Design review of a nanobody against a bacterial CYTH domain-containing protein

The site on this target, a bacterial CYTH domain-containing protein or one domain of it, mixes two kinds of chemistry. Its strands carry leucine, isoleucine, proline and phenylalanine, with arginines and glutamates close beside them. A binder has to cover the nonpolar surface without stripping water from charged groups that it leaves unpaired. All structures and binding effects described here are computed, and none has been measured.

Target sequence: MPNTFDAVPEGAHERSTAFLAVDAPQERLEQVMDEAGLHRGSLREQDGYTIPFREGGVLRIRVVEGDDQGRTGLEFTADGPTVERLEHIKQVAGEEVGASLGRSESLTWQPVD

Starting nanobody: QVQLQESGGGLVQAGGSLRLSCAASGRIDDDYNVGWFRQAPGKEREFVAAVVVSDDATYYADSVKGRFTISRDNAKNTVFLQMNSLKPEDTAVYYCAGLELFDGRMSGNGEDYWGKGTQVTVSS

Predicted complex (target, then binder):
Amino acid sequence: MPNTFDAVPEGAHERSTAFLAVDAPQERLEQVMDEAGLHRGSLREQDGYTIPFREGGVLRIRVVEGDDQGRTGLEFTADGPTVERLEHIKQVAGEEVGASLGRSESLTWQPVD
Amino acid sequence: QVQLQESGGGLVQAGGSLRLSCAASGRIDDDYNVGWFRQAPGKEREFVAAVVVSDDATYYADSVKGRFTISRDNAKNTVFLQMNSLKPEDTAVYYCAGLELFDGRMSGNGEDYWGKGTQVTVSS
């Protein structure tokens, strides 16, 4: 959509998602939240967390157990008001997941239109 | 210290509406969100809706998206939760809260603010 003087959407965001396959995803999510210290400032929901960032953007983490594709694990959604803020949120998510799993490696992110 | 006072709770039939209000005794810092949490018996307290003080960005739990709307008055002293299409599973004590935003690495020395709660009961 073209940008106009009067058509800047409130909360315009850059968005990406990632999925991490893990067993016992509810237990694993609590471990990630505890080890990363993400509980402070987080907004707990029934099946996950929403974590608004001070300098903009949000990380959402959701437990997936047997969805339509048979997946079991954690779904991450990162939204940033800018590309820079989105990349920061993705970096934080990747670092905390890597530390929790004892594995290297970044989440594999897919942009969302 | 900022004090938060909820009002507007009550008993309502499924499909009905309620509007909750949260009055703050003073200004809440720009580094905070203000919003609503709820706790049903035997469950942990969960997020419902929040507004970031600095830019009015809003966030909703998936379970209430499309049914609940958070807003603030012009003076920014009162936060409202309009709850439509209420379901029995929305039955809970609703708390107004101000929580410091996450800053990527934590130094969170800010104080959280919590109201006393207001009961919402949705009968079938």
């Amino acid at each position: 959509m073209p940008n106009t003087f009067d058509a800047v959407p409130e909360g315009a965001h850059e968005r990406s998602t990632a999925f991490l396959a893990v067993d016992a995803p509810q237990e694993r999510l609590e471990q990630v939240m505890d080890e990363a210290g993400l509980h402070r400032g987080s907004l707990r929901e029934q099946d996950g967390y929403t974590i608004p960032f001070r300098e903009g953007g949000v990380l959402r983490i959701r437990v997936v157990e047997g969805d339509d594709q048979g997946r079991t694990g954690l779904e991450f959604t990162a939204d940033g008001p800018t590309v820079e803020r989105l990349e920061h949120i993705k970096q934080v998510a990747g670092e905390e997941v890597g530390a929790s799993l004892g594995r290297s490696e970044s989440l594999t992110w897919q942009p969302v239109d | 210290q900022v004090q938060l006072q909820e009002s507007g709770g009550g008993l309502v039939q499924a499909g009905g509406s309620l509007r909750l209000s949260c009055a703050a005794s003073g200004r809440i810092d720009d580094d905070y969100n203000v919003g609503w949490f709820r706790q049903a018996p035997g469950k942990e307290r969960e997020f419902v809706a929040a507004v970031v003080v600095s830019d009015d960005a809003t966030y909703y739990a998936d379970s209430v998206k499309g049914r609940f709307t958070i807003s603030r008055d012009n003076a920014k002293n009162t936060v409202f939760l309009q709850m439509n299409s209420l379901k029995p599973e929305d039955t809970a004590v609703y708390y107004c809260a101000g929580l410091e935003l996450f800053d990527g690495r934590m130094s969170g020395n800010g104080e959280d603010y919590w109201g006393k709660g207001t009961q919402v009961t949705v009968s079938s």

Residues are numbered sequentially along each chain, not by an antibody scheme. In the starting design, framework residues Phe37 and Phe47 rest on target Leu43, while binder Glu44 and Asp62 form salt bridges with target arginines. Asp31 in CDR1 pairs with target Arg54, and Tyr59 in CDR2 lies against target Pro52 and Val58. From CDR3, Leu101 meets target Pro52 and Arg54, and Phe102 meets target Leu38, Ile51 and Phe53. Each variant is made from the incumbent, the best design so far, and every change is in the binder.

1. Gly104 to Asp with Arg105 to Lys, both in CDR3, is predicted to bind better. The glycine only grazes target Phe53, His88 and Val92, whereas the aspartate hydrogen-bonds to His88 and rests against Val92, both helical residues. Binder Arg105 has no lasting contact, and the lysine just brushes target His88. The new hydrogen bond is a plausible source of the gain, but neither change is tested alone. Both are carried forward.

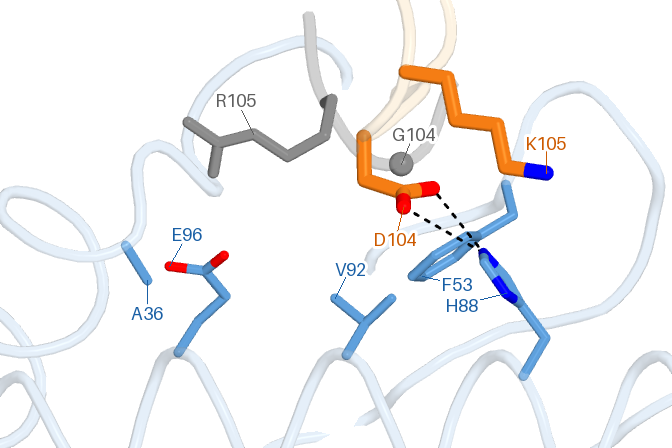
Gly104 to Asp and Arg105 to Lys, with old side chains in gray, new ones in orange, and target residues including Phe53, His88 and Val92 in blue. Only one of the repeated predictions is pictured each time, with dashes for its possible hydrogen bonds; the description keeps to bonds found in a majority of the models.

2. Asp31 to Trp with Leu99 to Gln gives a large predicted loss. In the incumbent, Asp31 forms a salt bridge with target Arg54, and Leu99 in CDR3 lightly touches target Ser42 and Leu43. The variant cannot be placed reliably on the target, so its contacts are unknown. Tryptophan removes a complementary charge and glutamine makes a nonpolar position polar, and either could be responsible. Neither is kept.

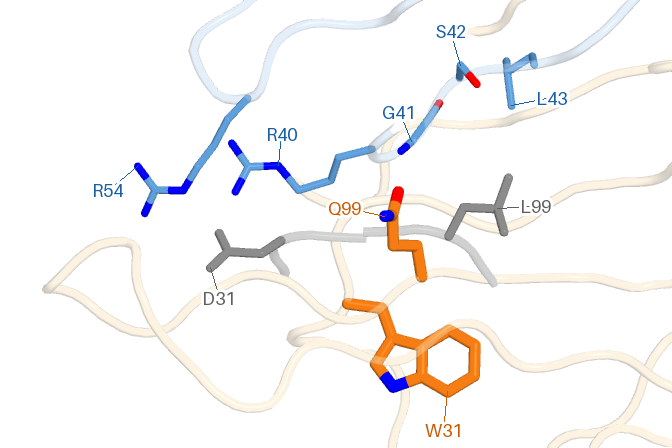
Asp31 to Trp and Leu99 to Gln, laid onto the earlier design's pose, with target Arg40, Ser42, Leu43 and Arg54.

3. Phe102 to Met is expected to make a much weaker binder. The phenylalanine ring sits among target Leu38, Ile51 and Phe53, while its backbone hydrogen-bonds to the backbone of target Pro52 and Arg54. No dependable pose emerges with methionine. Both side chains are hydrophobic, which suggests that the ring's flat, rigid shape matters as well. The incumbent stands.

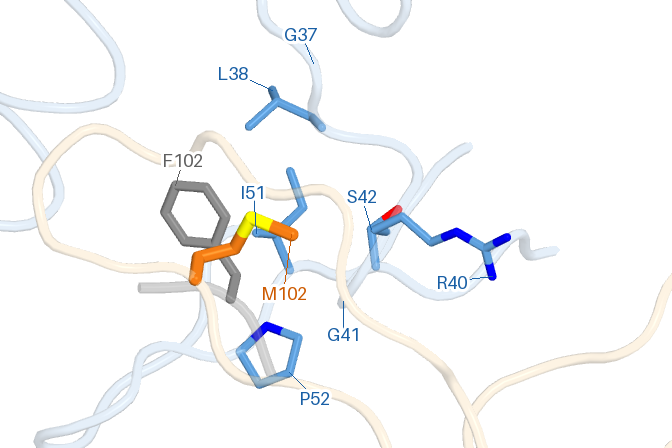
Phe102 to Met, with target Leu38, Arg40, Ile51 and Pro52.

4. Asp31 to Glu with Phe102 to Val is computed to be strongly unfavorable and is dropped. The model leaves the binding mode unresolved. Glutamate keeps the charge that pairs with target Arg54, on a longer arm, while valine is probably too short to fill the ring's place against target Leu38, Ile51 and Phe53. Variant 3 makes position 102 the likelier cause, although the glutamate may contribute.

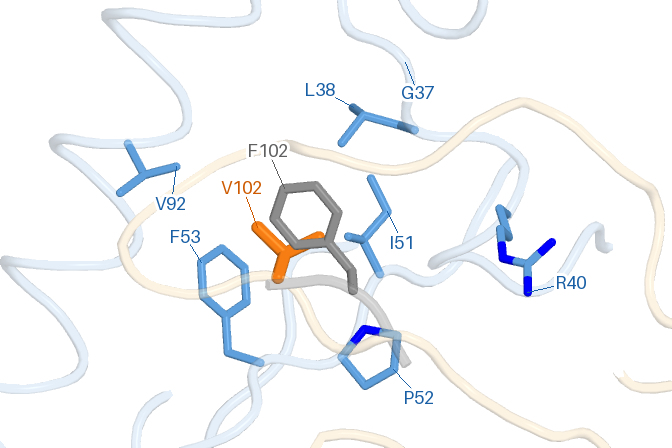
Phe102 to Val, with target Leu38, Ile51, Phe53 and Val92.

5. Leu99 to Ser is predicted to bind worse. Leucine only skims target Ser42 and Leu43, yet the serine variant has no trustworthy pose, so direct contacts explain little. Leucine may support the conformation of CDR3 in a way that a small polar residue cannot. It stays in the incumbent.

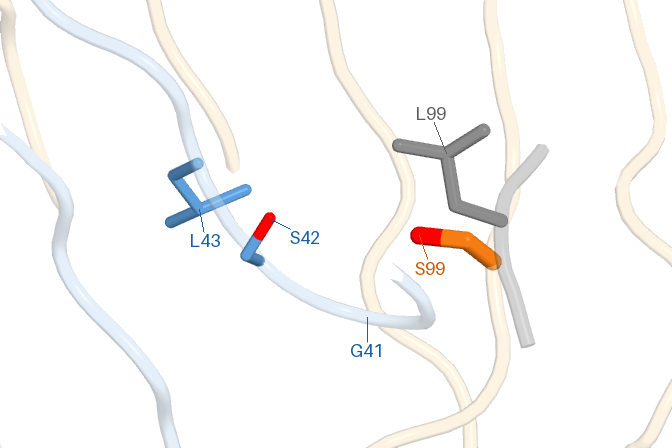
Leu99 to Ser, beside target Gly41, Ser42 and Leu43.

6. Leu99 to Phe is far less likely to bind, by the model, and is set aside. With the placement again uncertain, nothing shows whether the ring reaches target Ser42 or Leu43. A smaller polar residue and a larger hydrophobic one both lose ground here, so the position seems to depend on leucine's particular size and shape.

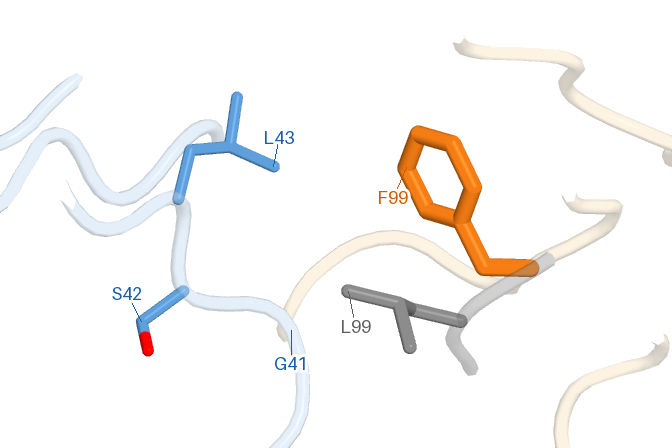
Leu99 to Phe, beside target Gly41, Ser42 and Leu43.

7. Leu101 to Phe brings a large predicted loss. In the incumbent, this leucine lies against target Pro52 and Arg54, and a backbone hydrogen bond links it to target Arg40. The variant yields no reliable complex. A broader, stiffer ring may not fit this spot and could displace neighboring binder Phe102. Leucine is retained.

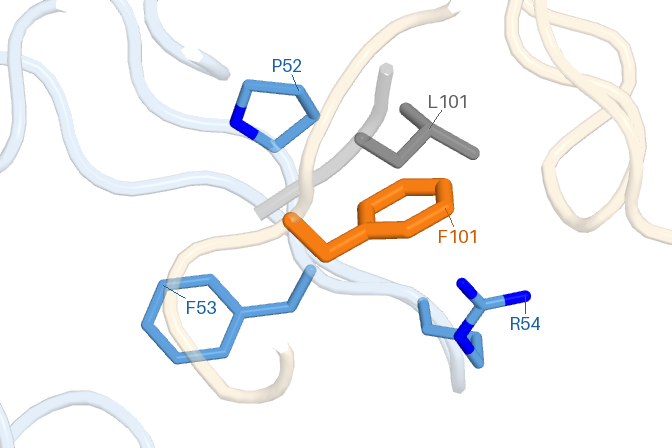
Leu101 to Phe, with target Pro52, Phe53 and Arg54.

8. Glu100 to Ser, in CDR3, is computed to be unfavorable. The main-chain hydrogen bond to target Gly41 survives, but packing against target Arg40 disappears. Elsewhere, binder Phe102 gains contact with target Val92, and binder Ala61 leaves target Glu45. A long acidic side chain probably suits the neighboring arginine better than a short neutral one, so the result is chemically reasonable. The incumbent keeps glutamate.

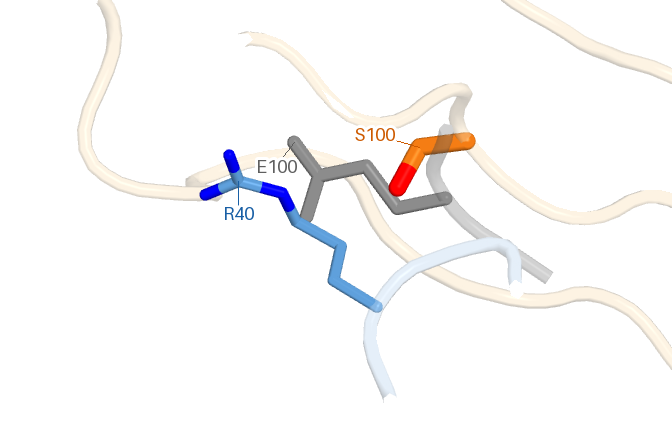
Glu100 to Ser, with target Arg40.

9. Tyr59 to Trp is predicted to bind much worse. Tyrosine covers target Pro52 and Val58, whereas the tryptophan variant has no credible placement. The position remains aromatic, so the indole's extra bulk or the missing hydroxyl may be the difficulty. The change is not adopted.

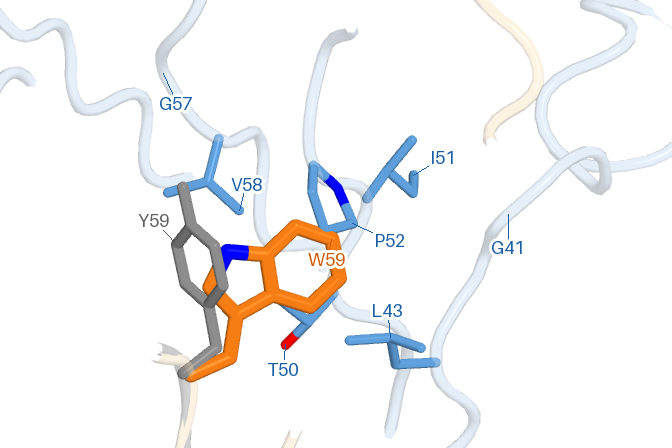
Tyr59 to Trp, laid onto the earlier design's pose, with target Leu43, Pro52, Gly57 and Val58.

10. Ser107 to Asp, in CDR3, leaves predicted binding about the same. Both residues make only glancing contact with target Arg40. An acid near an arginine need not form a salt bridge, particularly if water can reach both. The incumbent keeps serine.

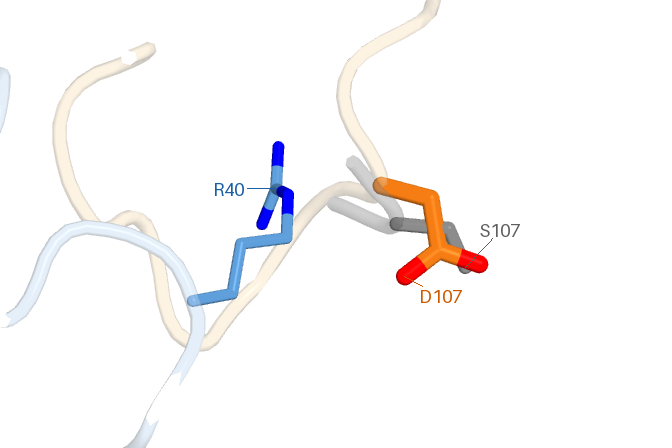
Ser107 to Asp, with target Arg40.

11. Thr58 to Ile, in CDR2, gives a predicted gain and enters the incumbent. Neither residue holds a persistent target contact in this comparison, and the differences appear elsewhere. Binder Asn33 gains a hydrogen bond to the backbone of target Gly41, binder Leu99 settles against the same glycine, and binder Ala50 meets target Leu43. The benefit is probably indirect, perhaps through the way the loops sit against the site.

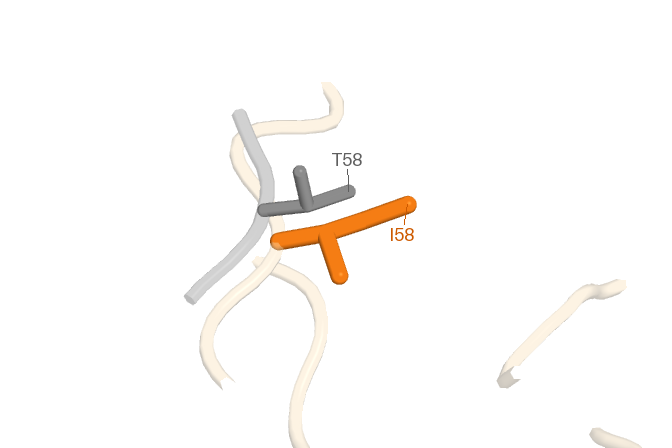
Thr58 to Ile, with no target residue near enough to be drawn.

12. Asn33 to Leu, in CDR1, is expected to make a stronger binder. It trades the hydrogen bond to target Gly41 for nonpolar contact with target Leu43. Binder Phe47, Ala50 and Leu99 lose their packing against target Arg44, Leu43 and Gly41, respectively. Covering the target leucine with another leucine apparently outweighs these losses, possibly because a polar amide costs more to remove from water. This variant becomes the incumbent.

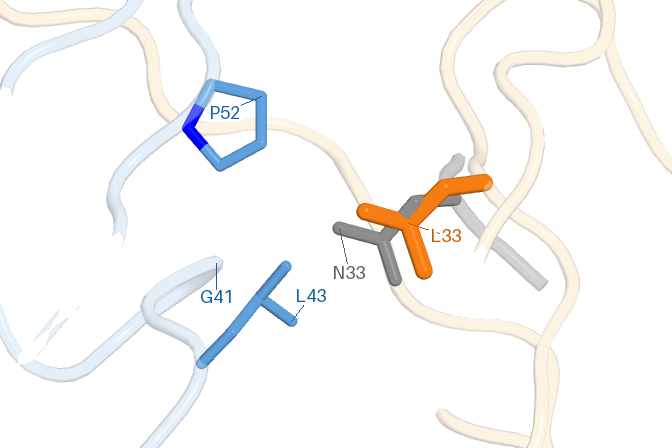
Asn33 to Leu, with target Gly41, Leu43 and Pro52.

13. Phe102 to Ser is less likely to bind, by the model. Serine keeps the main-chain bond to target Arg54 and adds a hydrogen bond to the backbone of target Arg40, but gives up target Leu38, Ile51 and Phe53. Binder Glu100 gains a salt bridge to target Arg54, while binder Asp103 and Asp104 stop packing against target Arg54 and Val92, respectively. The new polar contacts do not appear to replace the ring, which is kept. The contacts do not explain why this loss is milder than methionine's on an earlier incumbent.

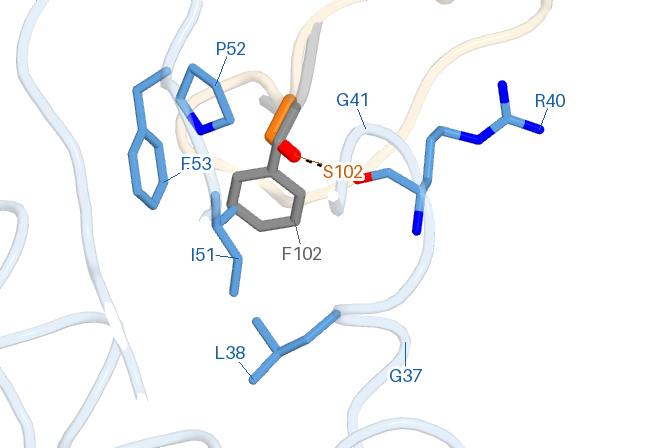
Phe102 to Ser, with target Leu38, Arg40, Ile51 and Phe53.

14. Tyr59 to Ser is computed to be highly unfavorable. Tyrosine by now lies against target Ala7, Pro52 and Val58, and serine exchanges these for target Phe5. Binder Lys65 also comes close to the like-charged target Arg60. Taken with variant 9, this suggests that the patch needs a ring of about tyrosine's size. The incumbent is unchanged.

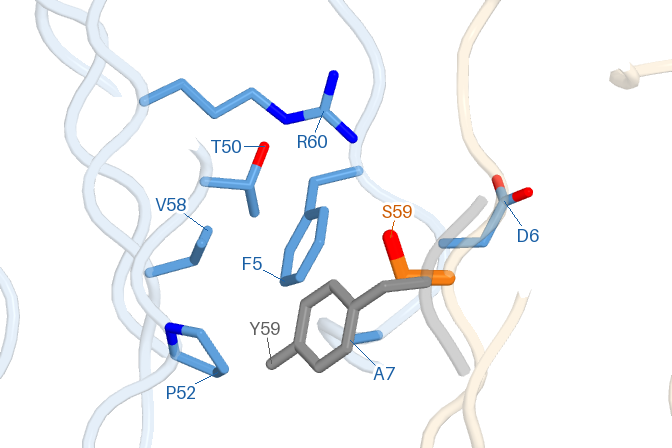
Tyr59 to Ser, with target Phe5, Ala7, Pro52, Val58 and Arg60.

15. Leu101 to Asp is expected to make a far weaker binder. Leucine's packing against target Pro52 and Arg54 gives way to faint contact with target Gly41 and Arg54, with no salt bridge. The pose shifts, bringing binder Leu33 onto target Pro52, binder Tyr59 into a hydrogen bond with the backbone of target Gly57, and binder Lys65 near target Arg60. Since phenylalanine also fares badly, this spot seems to call for a medium-sized aliphatic group despite the nearby positive charge. Leucine stays.

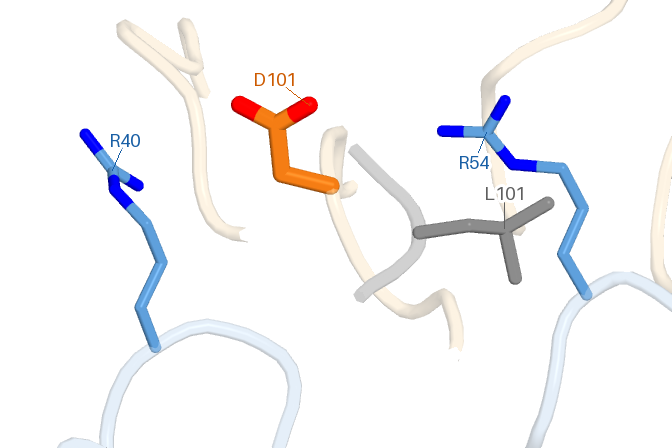
Leu101 to Asp, with the old binder laid onto the new pose, beside target Arg40 and Arg54.

16. Ala57 to Ser, in CDR2, is computed to be roughly neutral. Neither side chain engages the target consistently, so the added hydroxyl has no evident partner there. Alanine is retained.

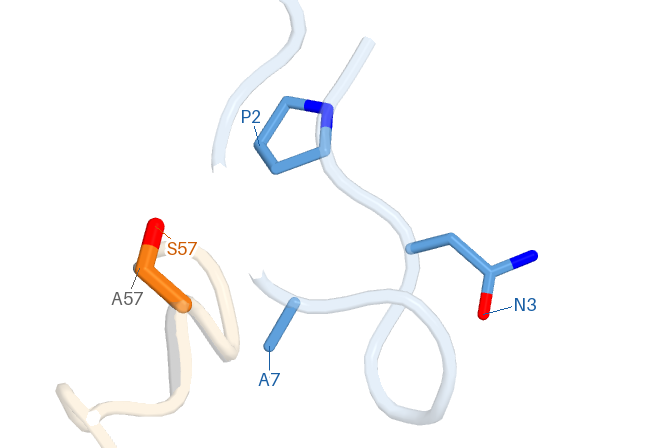
Ala57 to Ser, with target Pro2, Asn3 and Ala7.

17. Tyr32 to Lys, in CDR1, is predicted to bind about as well as the incumbent and is not carried forward. Neither residue has a stable target contact, which may explain why so different a side chain is tolerated. Neighboring binder Asp31 loses its packing against target Arg54 at no clear cost.

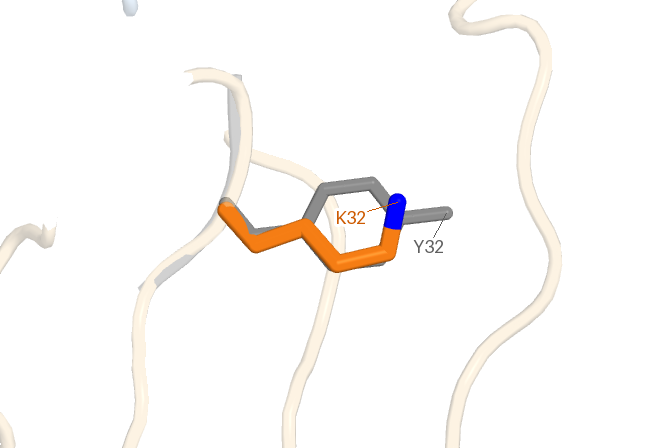
Tyr32 to Lys, with no target residue near enough to be drawn.

The best design overall is variant 12, which carries Asn33 to Leu, Thr58 to Ile, Gly104 to Asp and Arg105 to Lys. It is predicted to bind far better than the starting nanobody, and its interface is modelled with confidence. In the final complex, binder Ile58 also shares a main-chain hydrogen bond with target Ala7, and binder Lys65 pairs with target Asp6.

Final nanobody: QVQLQESGGGLVQAGGSLRLSCAASGRIDDDYLVGWFRQAPGKEREFVAAVVVSDDAIYYADSVKGRFTISRDNAKNTVFLQMNSLKPEDTAVYYCAGLELFDDKMSGNGEDYWGKGTQVTVSS

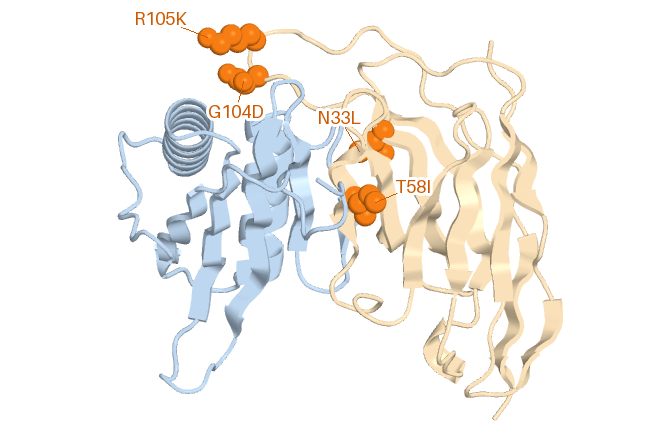
The whole final complex, with the target in pale blue, the binder in pale orange, and the side chains that differ from the start as orange spheres.

The predictions favor a binder whose nonpolar side chains closely match this target's shape. The best-supported choices are Phe102 against target Leu38, Ile51 and Phe53, Leu101 against target Pro52 and Arg54, and Tyr59 against target Ala7, Pro52 and Val58. Leucine is favored at binder position 33, where it joins the untested Phe37 and Phe47 around target Leu43. Binder Leu99 and Ile58 are also preferred, probably for indirect reasons.

Around that core, the predictions favor keeping binder Glu100 beside target Arg40 and placing Asp104 by target His88, although Asp104 is tested only together with Lys105. Binder Asp31 and Asp103 pair with target Arg54, binder Glu44 with target Arg44, and binder Asp62 with target Arg62, but no variant isolates these salt bridges. The changes tried at binder positions 32, 57 and 107 make little difference. The predictions argue against enlarging binder residues 59, 99 or 101, replacing them with small polar or charged groups, or giving up the aromatic ring at 102.